Client: How does a small protein grip a surface that mixes arginines and lysines with exposed aromatic and aliphatic side chains? That is the problem posed by this site on an MmcQ/YjbR family DNA-binding protein from Microbacterium.

The target sequence is: MAAIEDVRALGTELERSYPVRVRGRLKFRVGQLVYVAFSLDESVMGFAFPKEEREALVGGDPRKFQMPSTSDLRFNWVHAELAALEPAEARELVVDAWRMVVPNKLARAYDLAHPGGPG

The starting 68-residue minibinder is: SRRAHLEQQFRDLAEEVLPEPISEEVFERAFEEFEEWNEEDDDEAEDKGDREFFKREARAILEKYARQ

Backbone model:
């Protein structure tokens, strides 16, 4: 089972990434773009994900993944229940989301430095 | 700071969209307009995962100032 502690360090360690709190909720940003955000009780991780693929993700594993709120449907965004994920799985989702919001050369440099993924 | 992170983001975008580097003077003028665009847009669109929208707007600004 994953918890916020399994991914918290990535919000600081991934290049260009910084954590913020907005009304108690932890978010990871690159510049102005949020790529990960947690619910206030920290049970749900919202993360950047292509909206064209998100229905397939949710339909394939609805215990893990849920559609975002109606107001967020316009964004490249989806939700996961952290407790339904393995820690390594949660970390891969965070890195995938980060890849969507950084220059491609940084994403490639990360992949070269981490051939087994974030761990 | 949030402004420093936005500036670094704009530098990364400038490197991607322009064929050649621009001077610091040109960058600073372009960034001032980009910063104003971000302040006027308080919609959640820029807050969640849409770098391509950001890049398109940055390109328009950068190209305007690079020609001057």
């Amino acid at each position: 089972m994953a918890a916020i502690e399994d991914v918290r360090a990535l919000g600081t360690e991934l290049e260009r990434s910084y954590p913020v709190r907005v009304r108690g909720r932890l978010k990871f940003r690159v510049g102005q773009l949020v790529y990960v955000a947690f619910s206030l009780d920290e049970s749900v991780m919202g993360f950047a994900f292509p909206k064209e693929e998100r229905e397939a993700l949710v339909g394939g594993d609805p215990r893990k993944f849920q559609m975002p709120s109606t107001s967020d449907l316009r964004f490249n965004w989806v939700h996961a229940e952290l407790a339904a994920l393995e820690p390594a799985e949660a970390r891969e989702l965070v890195v995938d989301a980060w890849r969507m919001v950084v220059p491609n050369k940084l994403a490639r440099a990360y992949d070269l430095a981490h051939p087994g993924g974030p761990g | 700071s949030r402004r420093a992170h936005l500036e670094q983001q704009f530098r990364d975008l400038a490197e991607e969209v322009l064929p050649e580097p621009i001077s610091e003077e040109v960058f600073e003028r372009a960034f001032e307009e980009f910063e104003e665009w971000n302040e006027e847009d308080d919609d959640e669109a820029e807050d969640k995962g849409d770098r391509e929208f950001f890049k398109r707007e940055a390109r328009a600004i950068l190209e305007k100032y690079a020609r001057q």

Consultant: Charged groups need partners, and greasy ones need cover. All structures and outcomes here are computed, with nothing measured.

Client: Take binder lysine 48 to alanine. This loop lysine forms a salt bridge with target Asp72 and lies against Phe75 and Trp77. How would you classify the mutant?

Consultant: Affinity-reducing, by prediction. Alanine touches the target's Trp77 and Ala48 but gives up Asp72 and Phe75, apparently without enough compensation in this design.

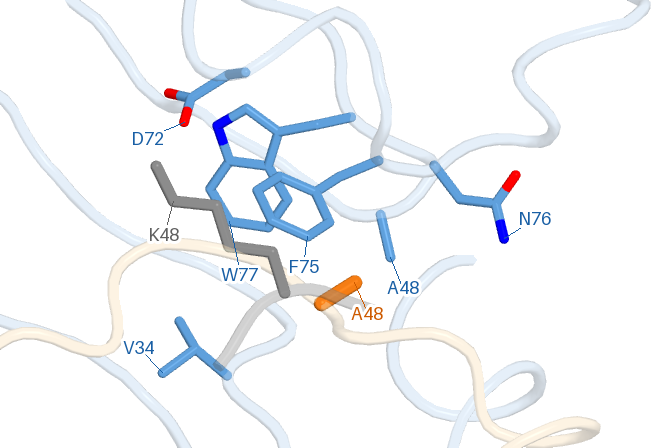
Lysine 48 to alanine near target Asp72, Phe75 and Trp77, with the old side chain gray, the new one orange and target residues blue. The close-ups each come from a single predicted structure, whose polar contacts are dashed; the description keeps to bonds found in a majority of the models.

Client: In the binder's first helix, Glu15 pairs with target Lys105. Would glutamate 15 to arginine outcompete the starting design?

Consultant: No, it is predicted to lose badly. The salt bridge goes, and the arginine sits near target Arg16, which probably repels it.

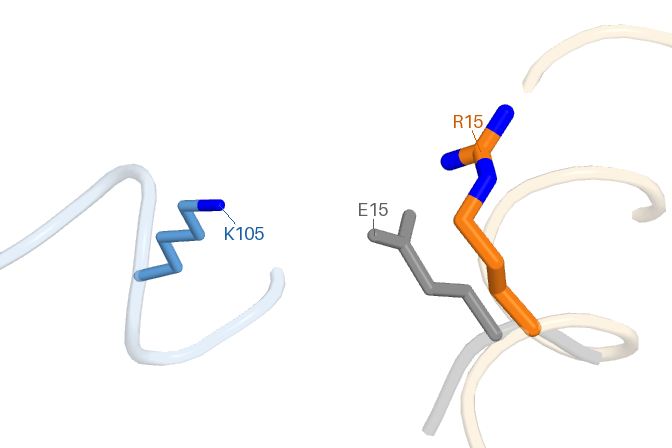
Glutamate 15 to arginine, with target Lys105.

Client: Nearby, Gln8 rests against target Arg16. How does glutamine 8 to phenylalanine alter recognition?

Consultant: Modelled recognition worsens sharply. The ring also touches Arg16, so the contacts leave the drop unexplained.

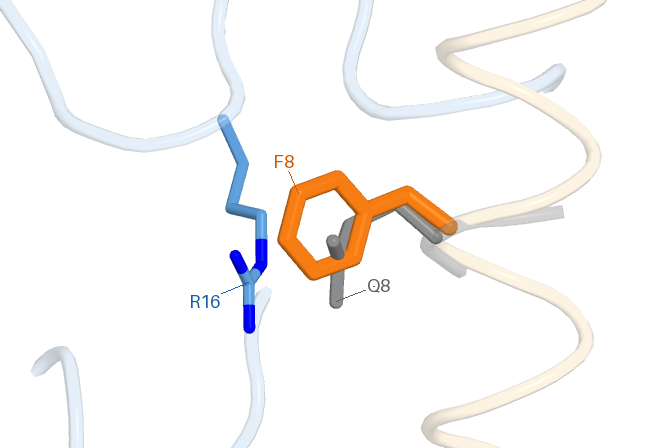
Glutamine 8 to phenylalanine, with target Arg16.

Client: Binder Gln9 hydrogen-bonds to the backbone of target Val30 and Gln32 and touches Gly31. Is glutamine 9 to asparagine worth pursuing?

Consultant: No, predicted binding is worse. Asparagine still touches Gly31 and bonds to Gln32, but seems too short to reproduce the backbone bonds.

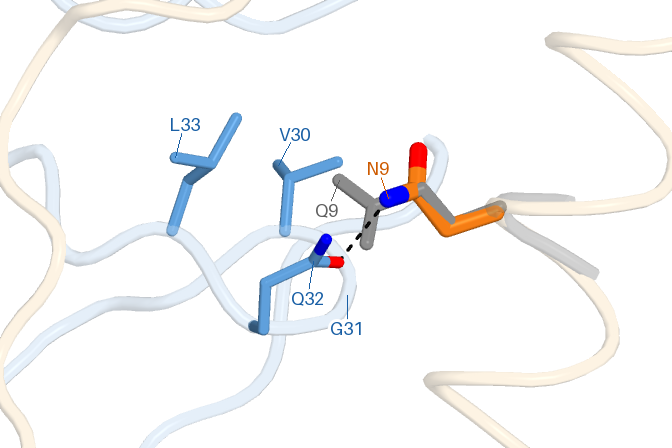
Glutamine 9 to asparagine, with target Val30, Gly31 and Gln32.

Client: Glu44, in the binder's loop, has no lasting target contact. How does glutamate 44 to aspartate classify?

Consultant: Neutral, in the prediction. A salt bridge to target Arg23 appears without evident benefit, so Glu44 stays.

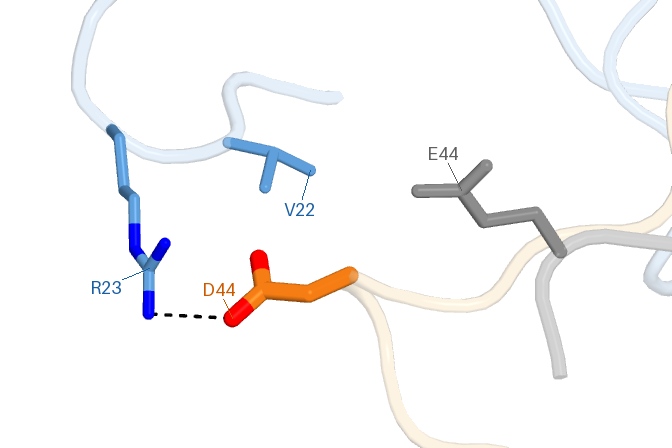
Glutamate 44 to aspartate near target Val22 and Arg23, with the old binder laid onto the new pose.

Client: Leu13, in the first helix, also lacks a regular target partner. Would leucine 13 to phenylalanine outcompete the starting design?

Consultant: Yes, plausibly: it is predicted to bind better and becomes the working design. Phenylalanine stays off the target too, and binder Glu16 leaves target Pro103. The contacts don't explain the gain; packing within the binder might.

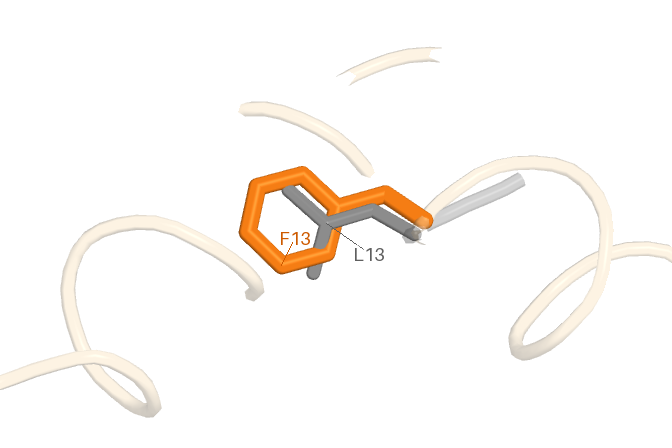
Leucine 13 to phenylalanine, with no target residue close enough to draw.

Client: Binder Gln8 touches target Arg16, while Asp12 pairs with that arginine and touches Pro103. How does glutamine 8 to glutamate, with aspartate 12 to lysine, alter recognition?

Consultant: Predicted recognition worsens greatly, and no reliable bound arrangement emerges. Lysine may repel Arg16, but the two effects can't be separated.

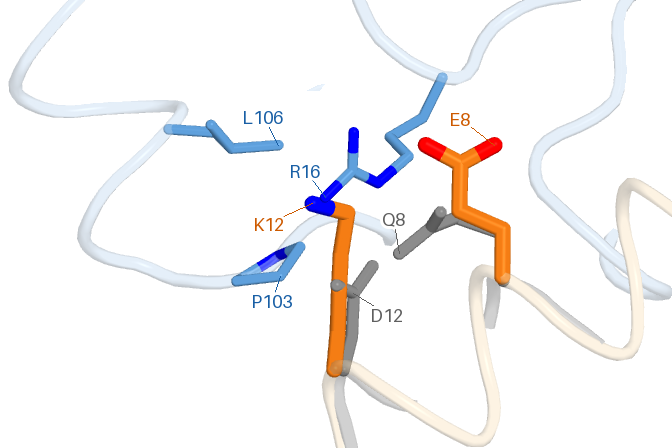
Glutamine 8 to glutamate and aspartate 12 to lysine, laid onto the earlier design's pose near target Arg16, Pro103 and Leu106.

Client: Binder Arg2 sits near target Arg29, and Asn38, in the second helix, touches target Gln32. Is arginine 2 to glutamate, with asparagine 38 to valine, worth pursuing?

Consultant: Yes, computed binding improves, and both join Phe13 in the working design. Glu2 pairs with Arg29 and touches target Tyr18; Val38 still meets Gln32. Turning repulsion into attraction plausibly helps, though neither mutation is isolated.

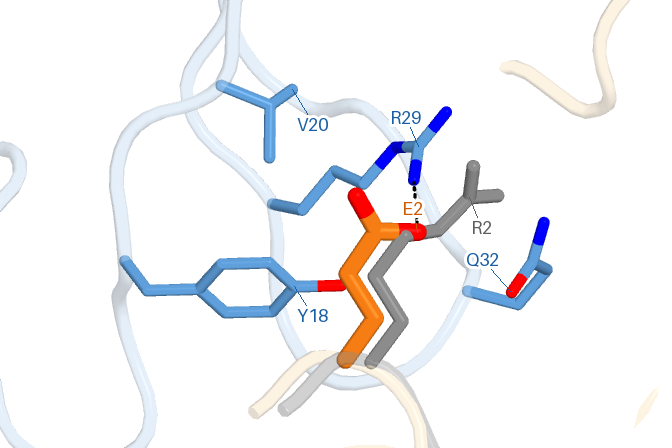
Arginine 2 to glutamate, with target Tyr18, Val20, Arg29 and Gln32.

Client: In this working design, Lys48 still contacts target Asp72, Phe75 and Trp77. How does lysine 48 to alanine classify here?

Consultant: Affinity-enhancing, by prediction, and it is carried forward. Alanine touches all three, and its backbone bonds to Asp72. The loop rearranges, giving up backbone bonds to target Val34, while binder Asp43 pairs with Arg74 and Glu46 switches its salt bridge from Lys27 to Arg25. The same mutation hurt the starting design, so the benefit probably depends on the intervening changes permitting this arrangement.

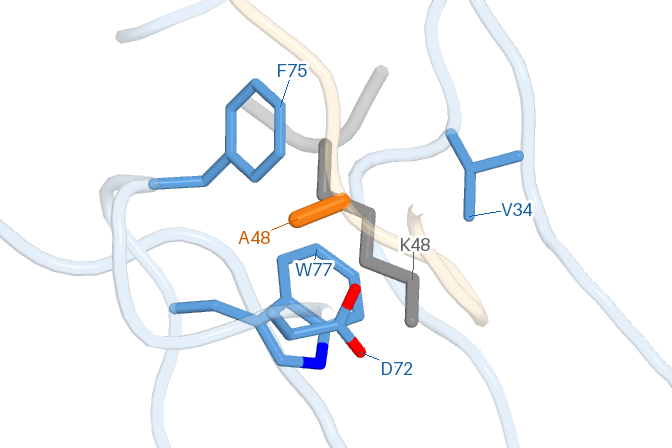
Lysine 48 to alanine, with target Val34, Asp72, Phe75 and Trp77.

Client: Binder Gln9 bonds to the target backbone, and Ala45 touches target Phe75. Would glutamine 9 to isoleucine, with alanine 45 to leucine, outcompete the working design?

Consultant: No, it is expected to lose heavily. Leu45 keeps Phe75, and Ile9 touches target Leu33, but the loop's bridges to Arg74 and Arg25 disappear. Isoleucine cannot make glutamine's hydrogen bonds, which fits the asparagine result, though leucine may share the blame.

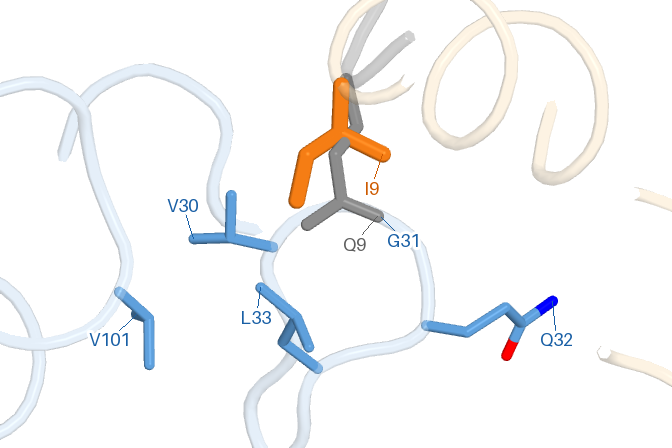
Glutamine 9 to isoleucine, with target Val30, Gly31, Gln32 and Leu33.

Client: Leu6, in the first helix, only grazes target Gly31 and Gln32. How does leucine 6 to proline alter recognition?

Consultant: Modelled recognition worsens severely. Proline meets Gln32, but the bridges from binder Glu2 and Asp43 are lost. Lacking a backbone amide hydrogen, proline probably distorts the helix.

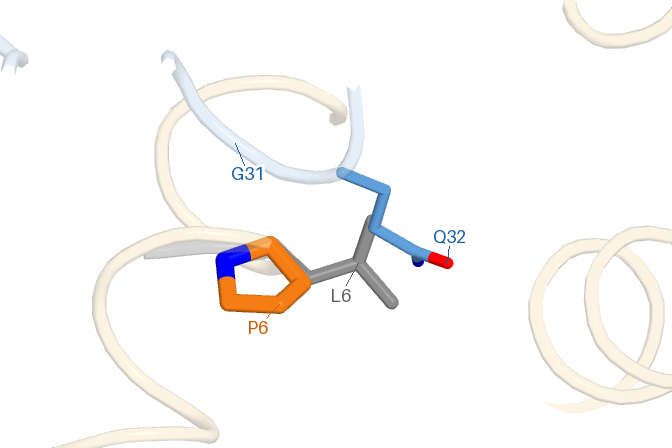
Leucine 6 to proline, with target Gly31 and Gln32.

Client: Binder Asp47 pairs with target Arg25 and Lys27, touches Ala37 and Trp77, and bonds through its backbone to Asp72. Is aspartate 47 to glutamate worth pursuing?

Consultant: No, predicted binding is worse. Glutamate only touches target Phe75, and neighbouring loop contacts fall away. The charge is unchanged, so the extra length probably fits poorly.

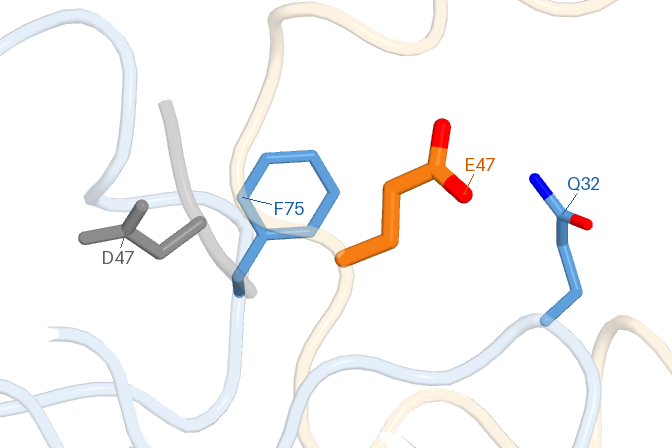
Aspartate 47 to glutamate near target Gln32 and Phe75, with the old binder laid onto the new pose.

Client: Binder Ala45 touches target Phe75. Glu46 pairs with Arg25, hydrogen-bonds to Ser69, and makes backbone bonds to Lys27, Ser71 and Asp72. How does alanine 45 to histidine, with glutamate 46 to asparagine, classify?

Consultant: Affinity-reducing, by prediction. His45 finds no lasting partner, Asn46 meets target Gln32 instead, and binder Asp47 loses Arg25. Either mutation could be unseating the loop.

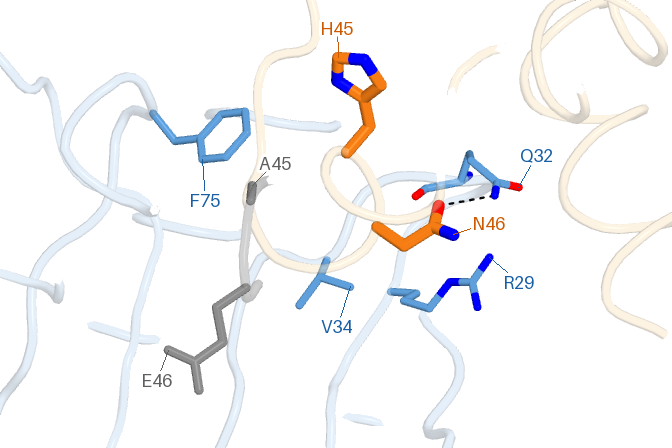
Alanine 45 to histidine and glutamate 46 to asparagine near target Arg29, Gln32, Val34 and Phe75, with the old binder laid onto the new pose.

Client: Binder His5 lies against target Tyr18, and Glu46 has that network around Arg25. Would histidine 5 to leucine, with glutamate 46 to aspartate, outcompete the working design?

Consultant: No, it is predicted to fall far behind. Leu5 still touches Tyr18. Asp46 bonds to target Ser69, Ser71 and Asp72 but misses Arg25. Shorter reach may matter, as may losing histidine.

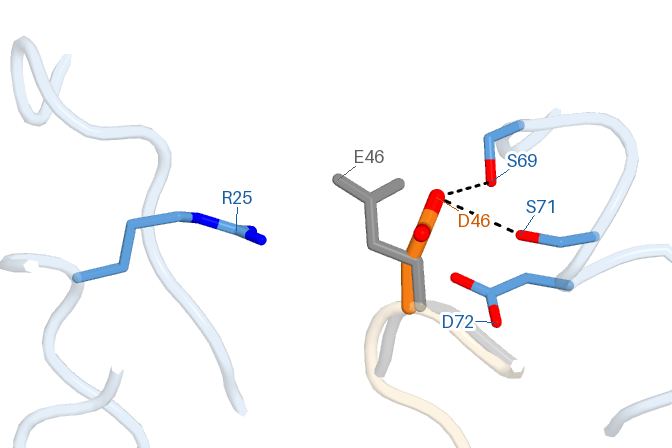
Glutamate 46 to aspartate, with target Arg25, Ser69, Ser71 and Asp72.

Client: Binder Glu46 and Asp47 both pair with target Arg25. How does glutamate 46 to arginine, with aspartate 47 to glutamate, alter recognition?

Consultant: Predicted recognition worsens. Arg46 merely brushes target Leu33 and Phe75; Glu47 pairs with Lys27 and bonds backbone to backbone with Val34. Neither holds Arg25, a likely cost, and glutamate 47 is already unfavorable alone.

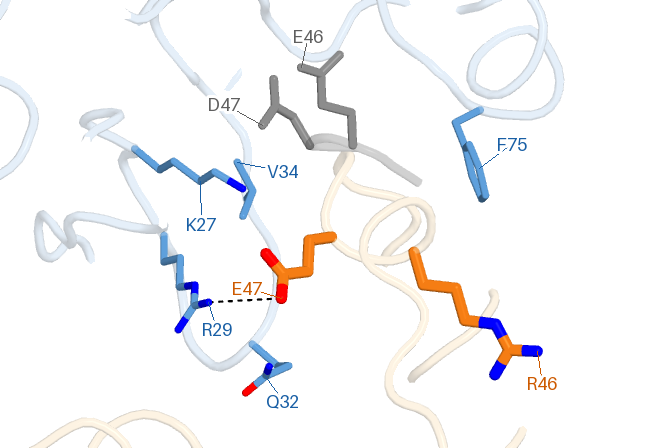
Glutamate 46 to arginine and aspartate 47 to glutamate near target Lys27, Arg29, Val34 and Phe75, with the old binder laid onto the new pose.

Client: Binder Asp43 pairs with target Arg74, and Glu46 with Arg25. Is aspartate 43 to glutamate, with glutamate 46 to arginine, worth pursuing?

Consultant: No, computed binding is worse. Glu43 has no regular partner, and Arg46 makes a backbone bond to target Val34 but sits near Arg29. Lost salt bridges and repulsion could both contribute.

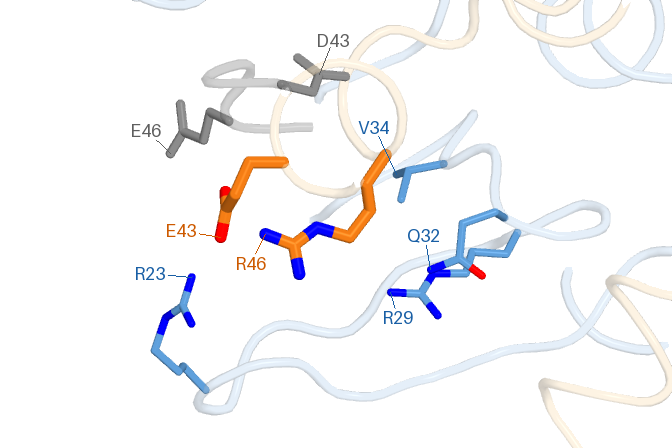
Aspartate 43 to glutamate and glutamate 46 to arginine near target Arg23, Arg29, Gln32 and Val34, with the old binder laid onto the new pose.

Client: Which design comes out best?

Consultant: The one combining arginine 2 to glutamate, leucine 13 to phenylalanine, asparagine 38 to valine and lysine 48 to alanine. It is predicted to bind far better than the start, with a confidently modelled interface.

Its sequence is: SERAHLEQQFRDFAEEVLPEPISEEVFERAFEEFEEWVEEDDDEAEDAGDREFFKREARAILEKYARQ

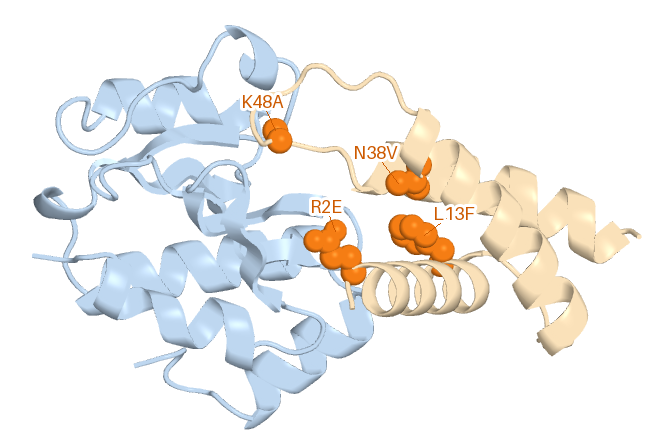
The whole final complex, with the target pale blue, the binder pale orange and the side chains that differ from the start as orange spheres.

Client: So what does this target want from a binder?

Consultant: The predictions favor acids facing its basic residues. Along an unbroken first helix, binder Glu2, Asp12 and Glu15 meet target Arg29, Arg16 and Lys105, while Gln9 reaches the target backbone. In the loop, they favor acids of particular lengths: Asp43 for Arg74, Glu46 for Arg25, and Asp47 for Arg25 and Lys27.

A small Ala48 suits the target's Phe75 and Trp77, but only with the other changes, including Phe13 and Val38, in place. Binder His5 covers target Tyr18, and Arg51 and Phe54 cover Leu33, though their individual importance is unsettled.

The predictions argue against proline at binder position 6, phenylalanine at 8, replacing Gln9, arginine at 15 and glutamate at 47. With less certainty, since they come from paired mutations, they also discourage positive charges at 12 and 46.